Antibody substitutions against a Methanobacterium repeat domain

A tyrosine projected from a loop at one edge of the binding site, beside strands bearing hydrophobic side chains and an arginine. The target was a bacterial repeat domain-containing protein from Methanobacterium, possibly a single domain of it, and the binder was an antibody Fv. All structures and outcomes here were computed, and none was checked by experiment.

Target sequence: MTCQVRIHAGDNGSVSPQGEFEVEQSSHVYILAEPEPGYQVEMWYINGNQLYGGTKQFRVTAINNELEIRVTFSRTQ

Starting antibody: VH: QVQLQQSGPGLVKPSQTLSLTCAISGDSDSGGIKIRNWIRQSPSRGLEWLGRIYYEIEGLNDYALSVKSRITINPDTSKNQFSLQLNSVTPEDTAVYYCAREERSEESESSIWGQGTLVTVSS VL: DIQMTQSPSSLSASVGDRVTITCRASQTVSHLLAWYQQKPGKAPKLLIYAASNLQSGVPSRFSGSGSGTDFTLTISSLQPEDFATYYCQQNYSGYTFGQGTKVEIK

This is the structural model for those sequences.
Amino acid sequence: MTCQVRIHAGDNGSVSPQGEFEVEQSSHVYILAEPEPGYQVEMWYINGNQLYGGTKQFRVTAINNELEIRVTFSRTQ
Amino acid sequence: QVQLQQSGPGLVKPSQTLSLTCAISGDSDSGGIKIRNWIRQSPSRGLEWLGRIYYEIEGLNDYALSVKSRITINPDTSKNQFSLQLNSVTPEDTAVYYCAREERSEESESSIWGQGTLVTVSS
Amino acid sequence: DIQMTQSPSSLSASVGDRVTITCRASQTVSHLLAWYQQKPGKAPKLLIYAASNLQSGVPSRFSGSGSGTDFTLTISSLQPEDFATYYCQQNYSGYTFGQGTKVEIK
């Protein structure tokens, strides 16, 4: 079984990996956000749901049929 | 039907580690965000959230300030389980401990709790 | 931490009464507030999430309202099975619970 993965960053930073791809279910996906200078991670969203926490990186296990990840950035001030 | 079954010792000596396990059965995939919580309840403090993890996500653990230095919550995805470890316990940690399965999707939220485990901390 | 204060701490009511319980947060929690029901010896049960959304299987006599710092749980016509303790919980920043409101039979 596979999981459809979509990972995208908002303005003022990047995320790795980015784009659309498939992984086998139970696979690990390592996510790293890279804010532009003067910016920080504002918010992570998985399948449209806001996560509690603003770390730059985490590992997600693909246990569903779909995994959509979005990150936003804000100024550090 | 989703059911949460708690296990672990009900008596712990001061300065030792409280360890509990929560096993989830009957779970169905809704496609939502899967959050796993530990909460405790005592007459003096009422309901007190201890922390959460995201079941399929490592690195976003969030713990209550009151226990942050002593608590660890870990998933065991191969067994559909998650655990609580609370180090260096005192009698103030005596409570009924609950695990909770929280799931969020675009249109809904659910929160299902285990049966509760009375943990007494005494010599 | 965000403090949640419920009012009243307890109340006595009769079957058929309209019951109103309030919850106040020490700072805004937007709409991220849940209501739980707990009966003796049982785990809490989710009634309402996101201030006003009724959980599946919960009777329509339960309703919730409010946003920001002030929230209300209403039971429009109290039934015998509604005698319990009710808790609010914010999930805006960490989770914190109110101290509870015990609804007793008059």

Heavy and light chain residues carry the prefixes H: and L: and are numbered sequentially along each chain; target residues have no prefix. Initially, CDR-H2 ran along the target strand containing R59 and T61, H:I33 lay against I46, N49 and L51, and both chains met the tyrosine, Y52. Each candidate was made from, and compared with, the best design so far, called the incumbent.

The first candidate combined H:E58S in CDR-H2 with H:E102L and H:S105D in CDR-H3. H:E58 had paired with R59 through backbone hydrogen bonding, packing and a salt bridge, while H:E102 had no steady contact and H:S105 grazed N49. Computed binding went down, and the antibody could not be placed reliably. Serine cannot form the salt bridge, a plausible cause, although the other substitutions may have contributed.

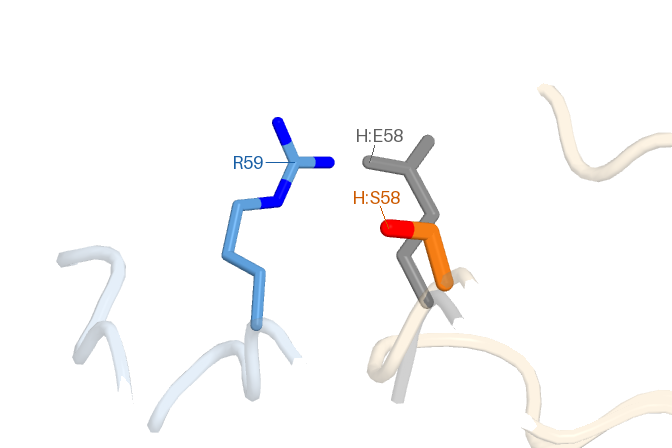
H:E58S beside R59, overlaid on the earlier pose, with the old side chain gray, the new one orange and the target blue. Here and below, any dashes link polar atoms that lie close in one sampled model; the text goes by what most predictions agree on, which may be fewer bonds.

Next came H:G31M, H:Y55F and H:E58Q. H:G31, in CDR-H1, had brushed N64, H:Y55 in CDR-H2 had no regular partner, and H:E58 held R59. Again computed binding fell, leaving the pose uncertain. Glutamine keeps roughly the shape of glutamate without its charge, so charge may matter opposite R59, though this trio could not establish it.

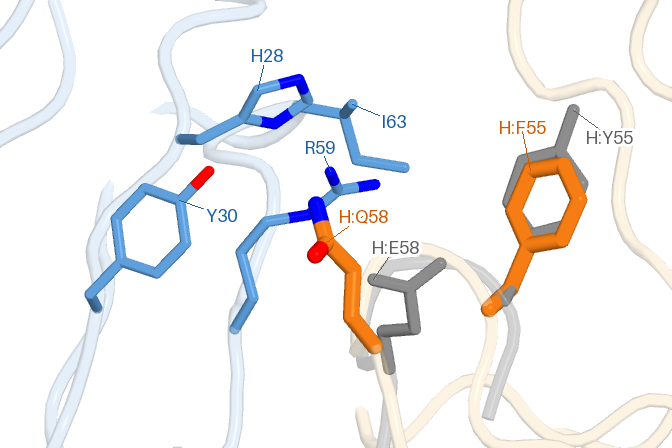
H:E58Q and H:Y55F overlaid on the earlier pose, with H28, Y30, R59 and I63.

L:Y92G removed a CDR-L3 ring that had no consistent contact with the target. Computed binding stayed about level, and the starting design was retained. The ring appeared dispensable, but the pose was too uncertain to say more.

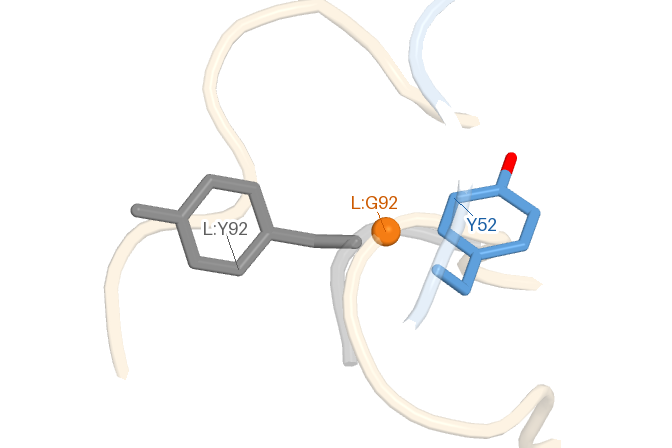
L:Y92G near Y52, overlaid on the earlier pose.

Another candidate joined H:E58I, H:S105K and L:Y95F. The original residues had, respectively, bridged to R59, skimmed N49 and rested against Y52. Computed binding dropped, with no dependable pose. Isoleucine offers arginine no countercharge, which may explain the loss, but the added lysine and missing tyrosine hydroxyl were also possible causes.

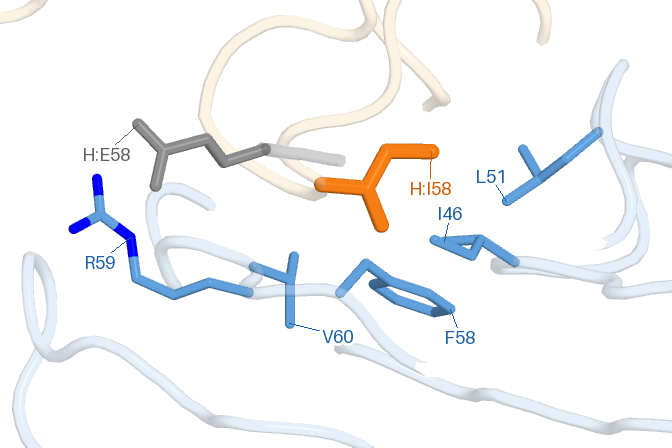
H:E58I overlaid on the earlier pose, among I46, L51, F58, R59 and V60.

H:E56K reversed a charge in CDR-H2, where the glutamate had hydrogen-bonded to T61, backbone to backbone, and leaned on I63. Computed binding went up sharply, and this candidate became the incumbent. Lysine preserved both interactions and also packed against T61. Its longer hydrocarbon stem probably covered this surface better. The new charge may have helped too, although no salt bridge appeared.

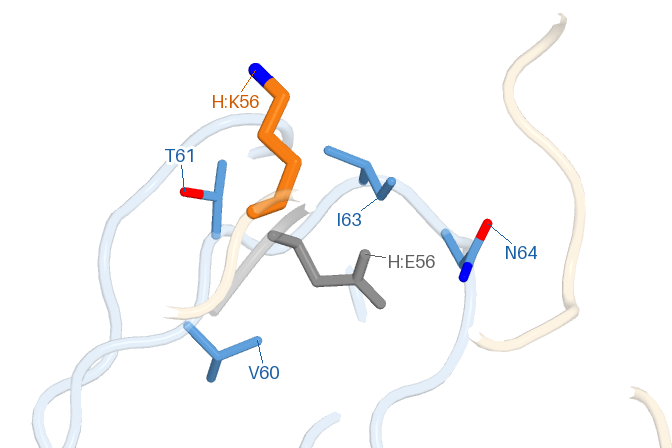
H:E56K with V60, T61, I63 and N64.

In this new background, L:N91L replaced a CDR-L3 asparagine that only just reached Y52. The result was a fall in computed binding. Leucine found no lasting contact, and although H:R104 gained a hydrogen bond to the backbone of Q50, that did not compensate. So small a lost contact hardly explained the outcome.

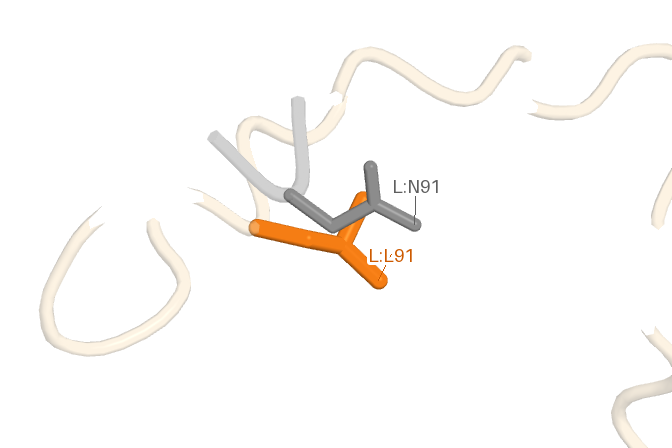
L:N91L, with no target residue close enough to be drawn.

H:S30L was then paired with L:Y92G. The CDR-H1 serine had grazed N64, and in the incumbent L:Y92 used its backbone to hydrogen-bond with Y52. Computed binding rose greatly, and both substitutions were carried forward. H:L30 packed on N64, while L:G92 kept only a faint contact with Y52 and its neighbor L:S93 settled against that tyrosine. Leucine may have added useful surface, or glycine may have freed CDR-L3 to adjust. The earlier neutral result for L:Y92G came from a different background and could not apportion the credit.

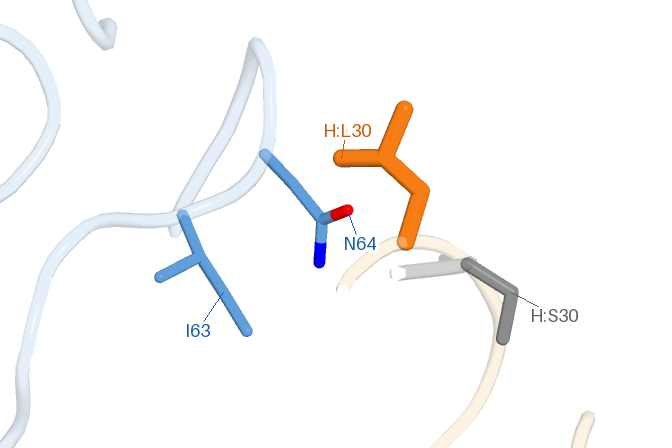
H:S30L beside I63 and N64.

The following candidate carried H:G31V and H:L60K. The glycine had lightly touched N64, and the CDR-H2 leucine had nestled against L51 and F58. Computed binding went down steeply as the pose shifted. H:V31 lost touch with the target. H:K60 still met L51 and F58 and added a hydrogen bond to the backbone of Y52, but H:D62 came away from G53 and L:S93 from Y52. A charge on this hydrophobic patch, or a branched residue in place of flexible glycine, could have displaced the antibody.

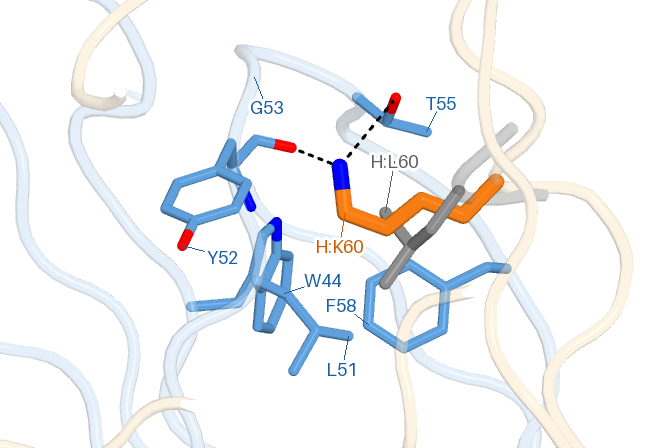
H:L60K with W44, L51, Y52, G53, T55 and F58.

H:L30W and H:I57L altered two packing residues, one lying on N64 and the other, in CDR-H2, on F58 and V60. A large decline in computed binding followed, and no trustworthy pose emerged. Tryptophan may have been too bulky. Alternatively, the strand pairing may have depended on isoleucine, whose branching close to the backbone favors an extended chain.

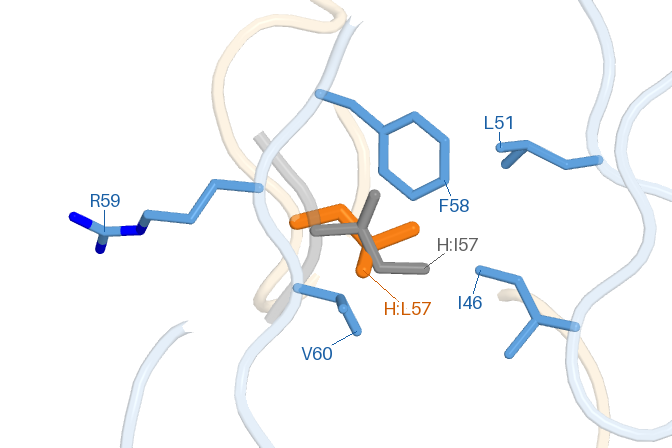
H:I57L with I46, L51, F58, R59 and V60.

H:S105T and L:G94P changed a serine at the fringe of N49 and a CDR-L3 glycine with no steady target contact. Computed binding was essentially unchanged, and the incumbent stood. Threonine likewise only skimmed N49, and proline stayed clear of the target, consistent with both positions being peripheral.

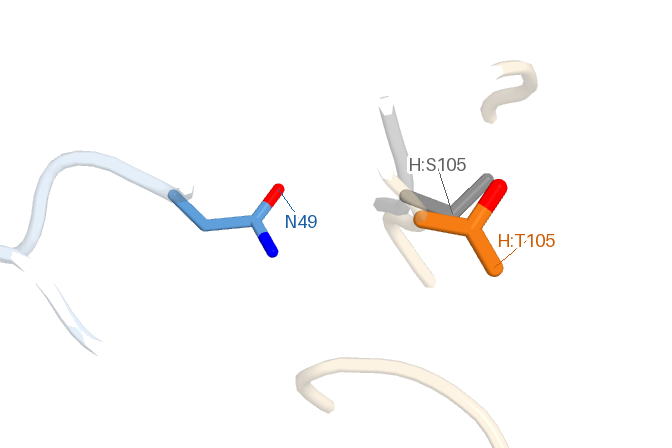
H:S105T near N49.

A further candidate brought together H:G59A, H:E106L and L:G92N. The backbone of H:G59, in CDR-H2, had hydrogen-bonded to T55; H:E106, in CDR-H3, had brushed N47, G48 and N49; and L:G92 had grazed Y52. Computed binding fell a long way, and the antibody changed position. H:A59 now lay loosely by V60, T61 and I63, without the bond to T55. H:L106 scarcely reached Y52, and both L:N92 and L:S93 were out of steady contact with it. Glycine permits backbone angles that other residues resist, so losing either one might have reshaped a loop.

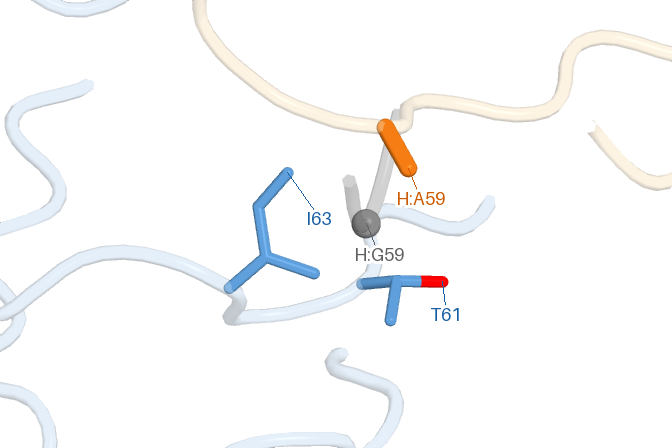
H:G59A with T61 and I63, the old binder overlaid on the new pose.

H:L30A, L:L32I and L:G94P were tried together. H:L30 had packed on N64, L:L32 in CDR-L1 had just touched Q50, and L:G94 had no partner. Computed binding went up, making this the incumbent. H:A30 only brushed I63 and N64, neither new light chain residue held a contact, and H:D62 left G53. These contacts did not explain the gain, but they showed that a large side chain at H:30 was unnecessary here. Proline might have stiffened CDR-L3, although it had brought no evident benefit alongside H:S105T.

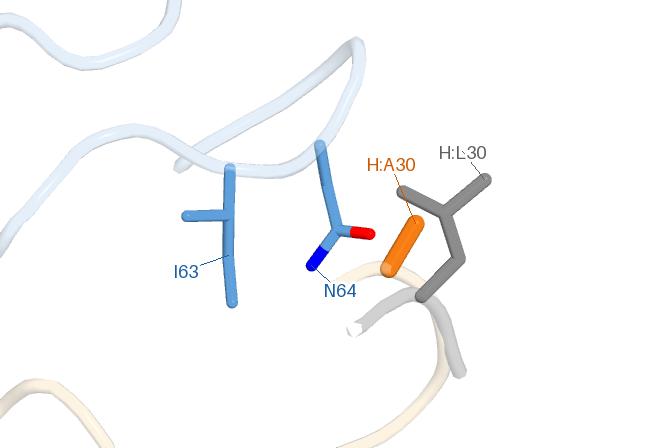
H:L30A near I63 and N64.

Then came H:I33E and H:E58L. The CDR-H1 isoleucine had rested on I46 and N49, and the glutamate still held R59 by backbone pairing and a salt bridge. Computed binding dropped heavily, and the pose could no longer be determined with confidence. Both changes looked chemically mismatched, placing a charge against hydrophobic I46 and a hydrocarbon opposite charged R59, and either could have been responsible.

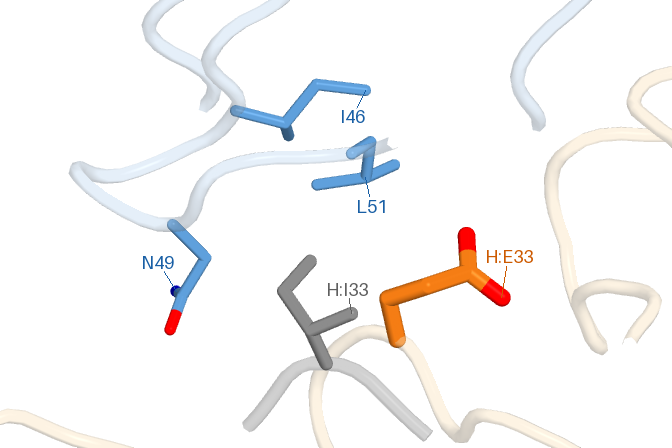
H:I33E overlaid on the earlier pose, with I46, N49 and L51.

H:Y54F was combined with H:N61T, both in CDR-H2. The tyrosine had lain on L51 and hydrogen-bonded to the backbone of Y52, while the asparagine grazed G53. Down went computed binding, by a wide margin. Phenylalanine kept the L51 packing and threonine still grazed G53, but the hydrogen bond was gone. The missing hydroxyl was therefore the likelier cause, though it was not tested alone.

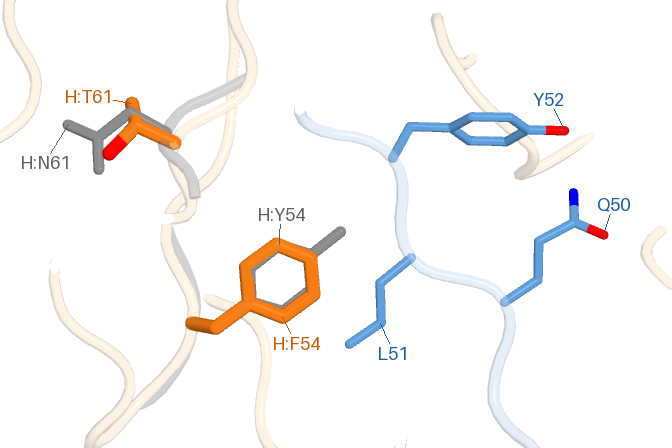
H:Y54F and H:N61T with Q50, L51 and Y52.

H:G31K and H:Y55F changed a glycine whose backbone now hydrogen-bonded to N64 and a tyrosine that now packed on I63. Computed binding decreased. H:F55 stayed on I63 and H:D62 regained G53, but H:K31 lost the hydrogen bond and merely brushed N64. The glycine probably suited that close approach better, although the tyrosine hydroxyl may also have mattered.

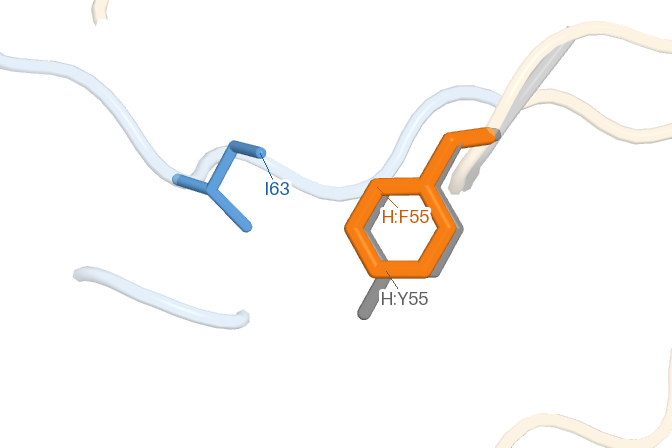
H:Y55F beside I63.

The best design overall carried H:S30A, H:E56K, L:L32I, L:Y92G and L:G94P. Its computed binding was far above that of the start, and its interface was predicted with confidence.

Final antibody: VH: QVQLQQSGPGLVKPSQTLSLTCAISGDSDAGGIKIRNWIRQSPSRGLEWLGRIYYKIEGLNDYALSVKSRITINPDTSKNQFSLQLNSVTPEDTAVYYCAREERSEESESSIWGQGTLVTVSS VL: DIQMTQSPSSLSASVGDRVTITCRASQTVSHILAWYQQKPGKAPKLLIYAASNLQSGVPSRFSGSGSGTDFTLTISSLQPEDFATYYCQQNGSPYTFGQGTKVEIK

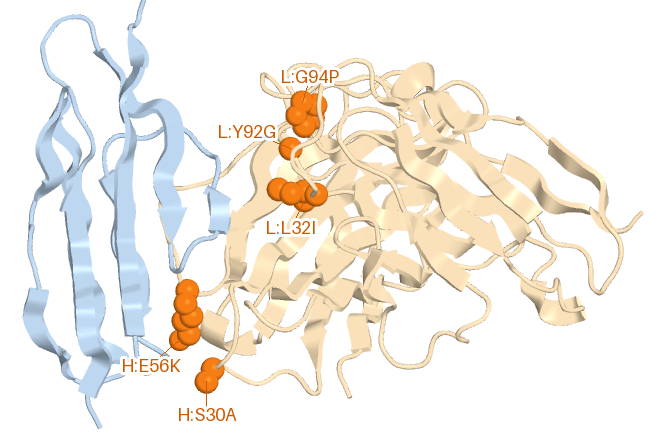
The final complex, with the target pale blue, the binder pale orange and the side chains that differ from the start as orange spheres.

For this target, the predictions favored a CDR-H2 that paired its backbone with R59 and T61, with lysine at H:56 covering T61 and I63 and glutamate at H:58 facing R59. The lysine was the only gain traced to a single substitution; the other preferences were inferred from contacts and combined changes. Hydrophobic side chains suited the strands: H:I33 on I46 and N49, H:I57 on F58 and V60, and H:L60 on L51 and F58, with the ring of H:Y55 on I63. Y52 was held by the hydroxyl of H:Y54 at its backbone and by packing from H:D62 and L:S93. Glycines at H:31, H:59 and L:92 were favored, and alanine sufficed at H:30. The predictions argued against removing the charge opposite R59, putting charges on the hydrophobic patch, deleting the H:Y54 hydroxyl, enlarging those glycines or placing leucine at L:91.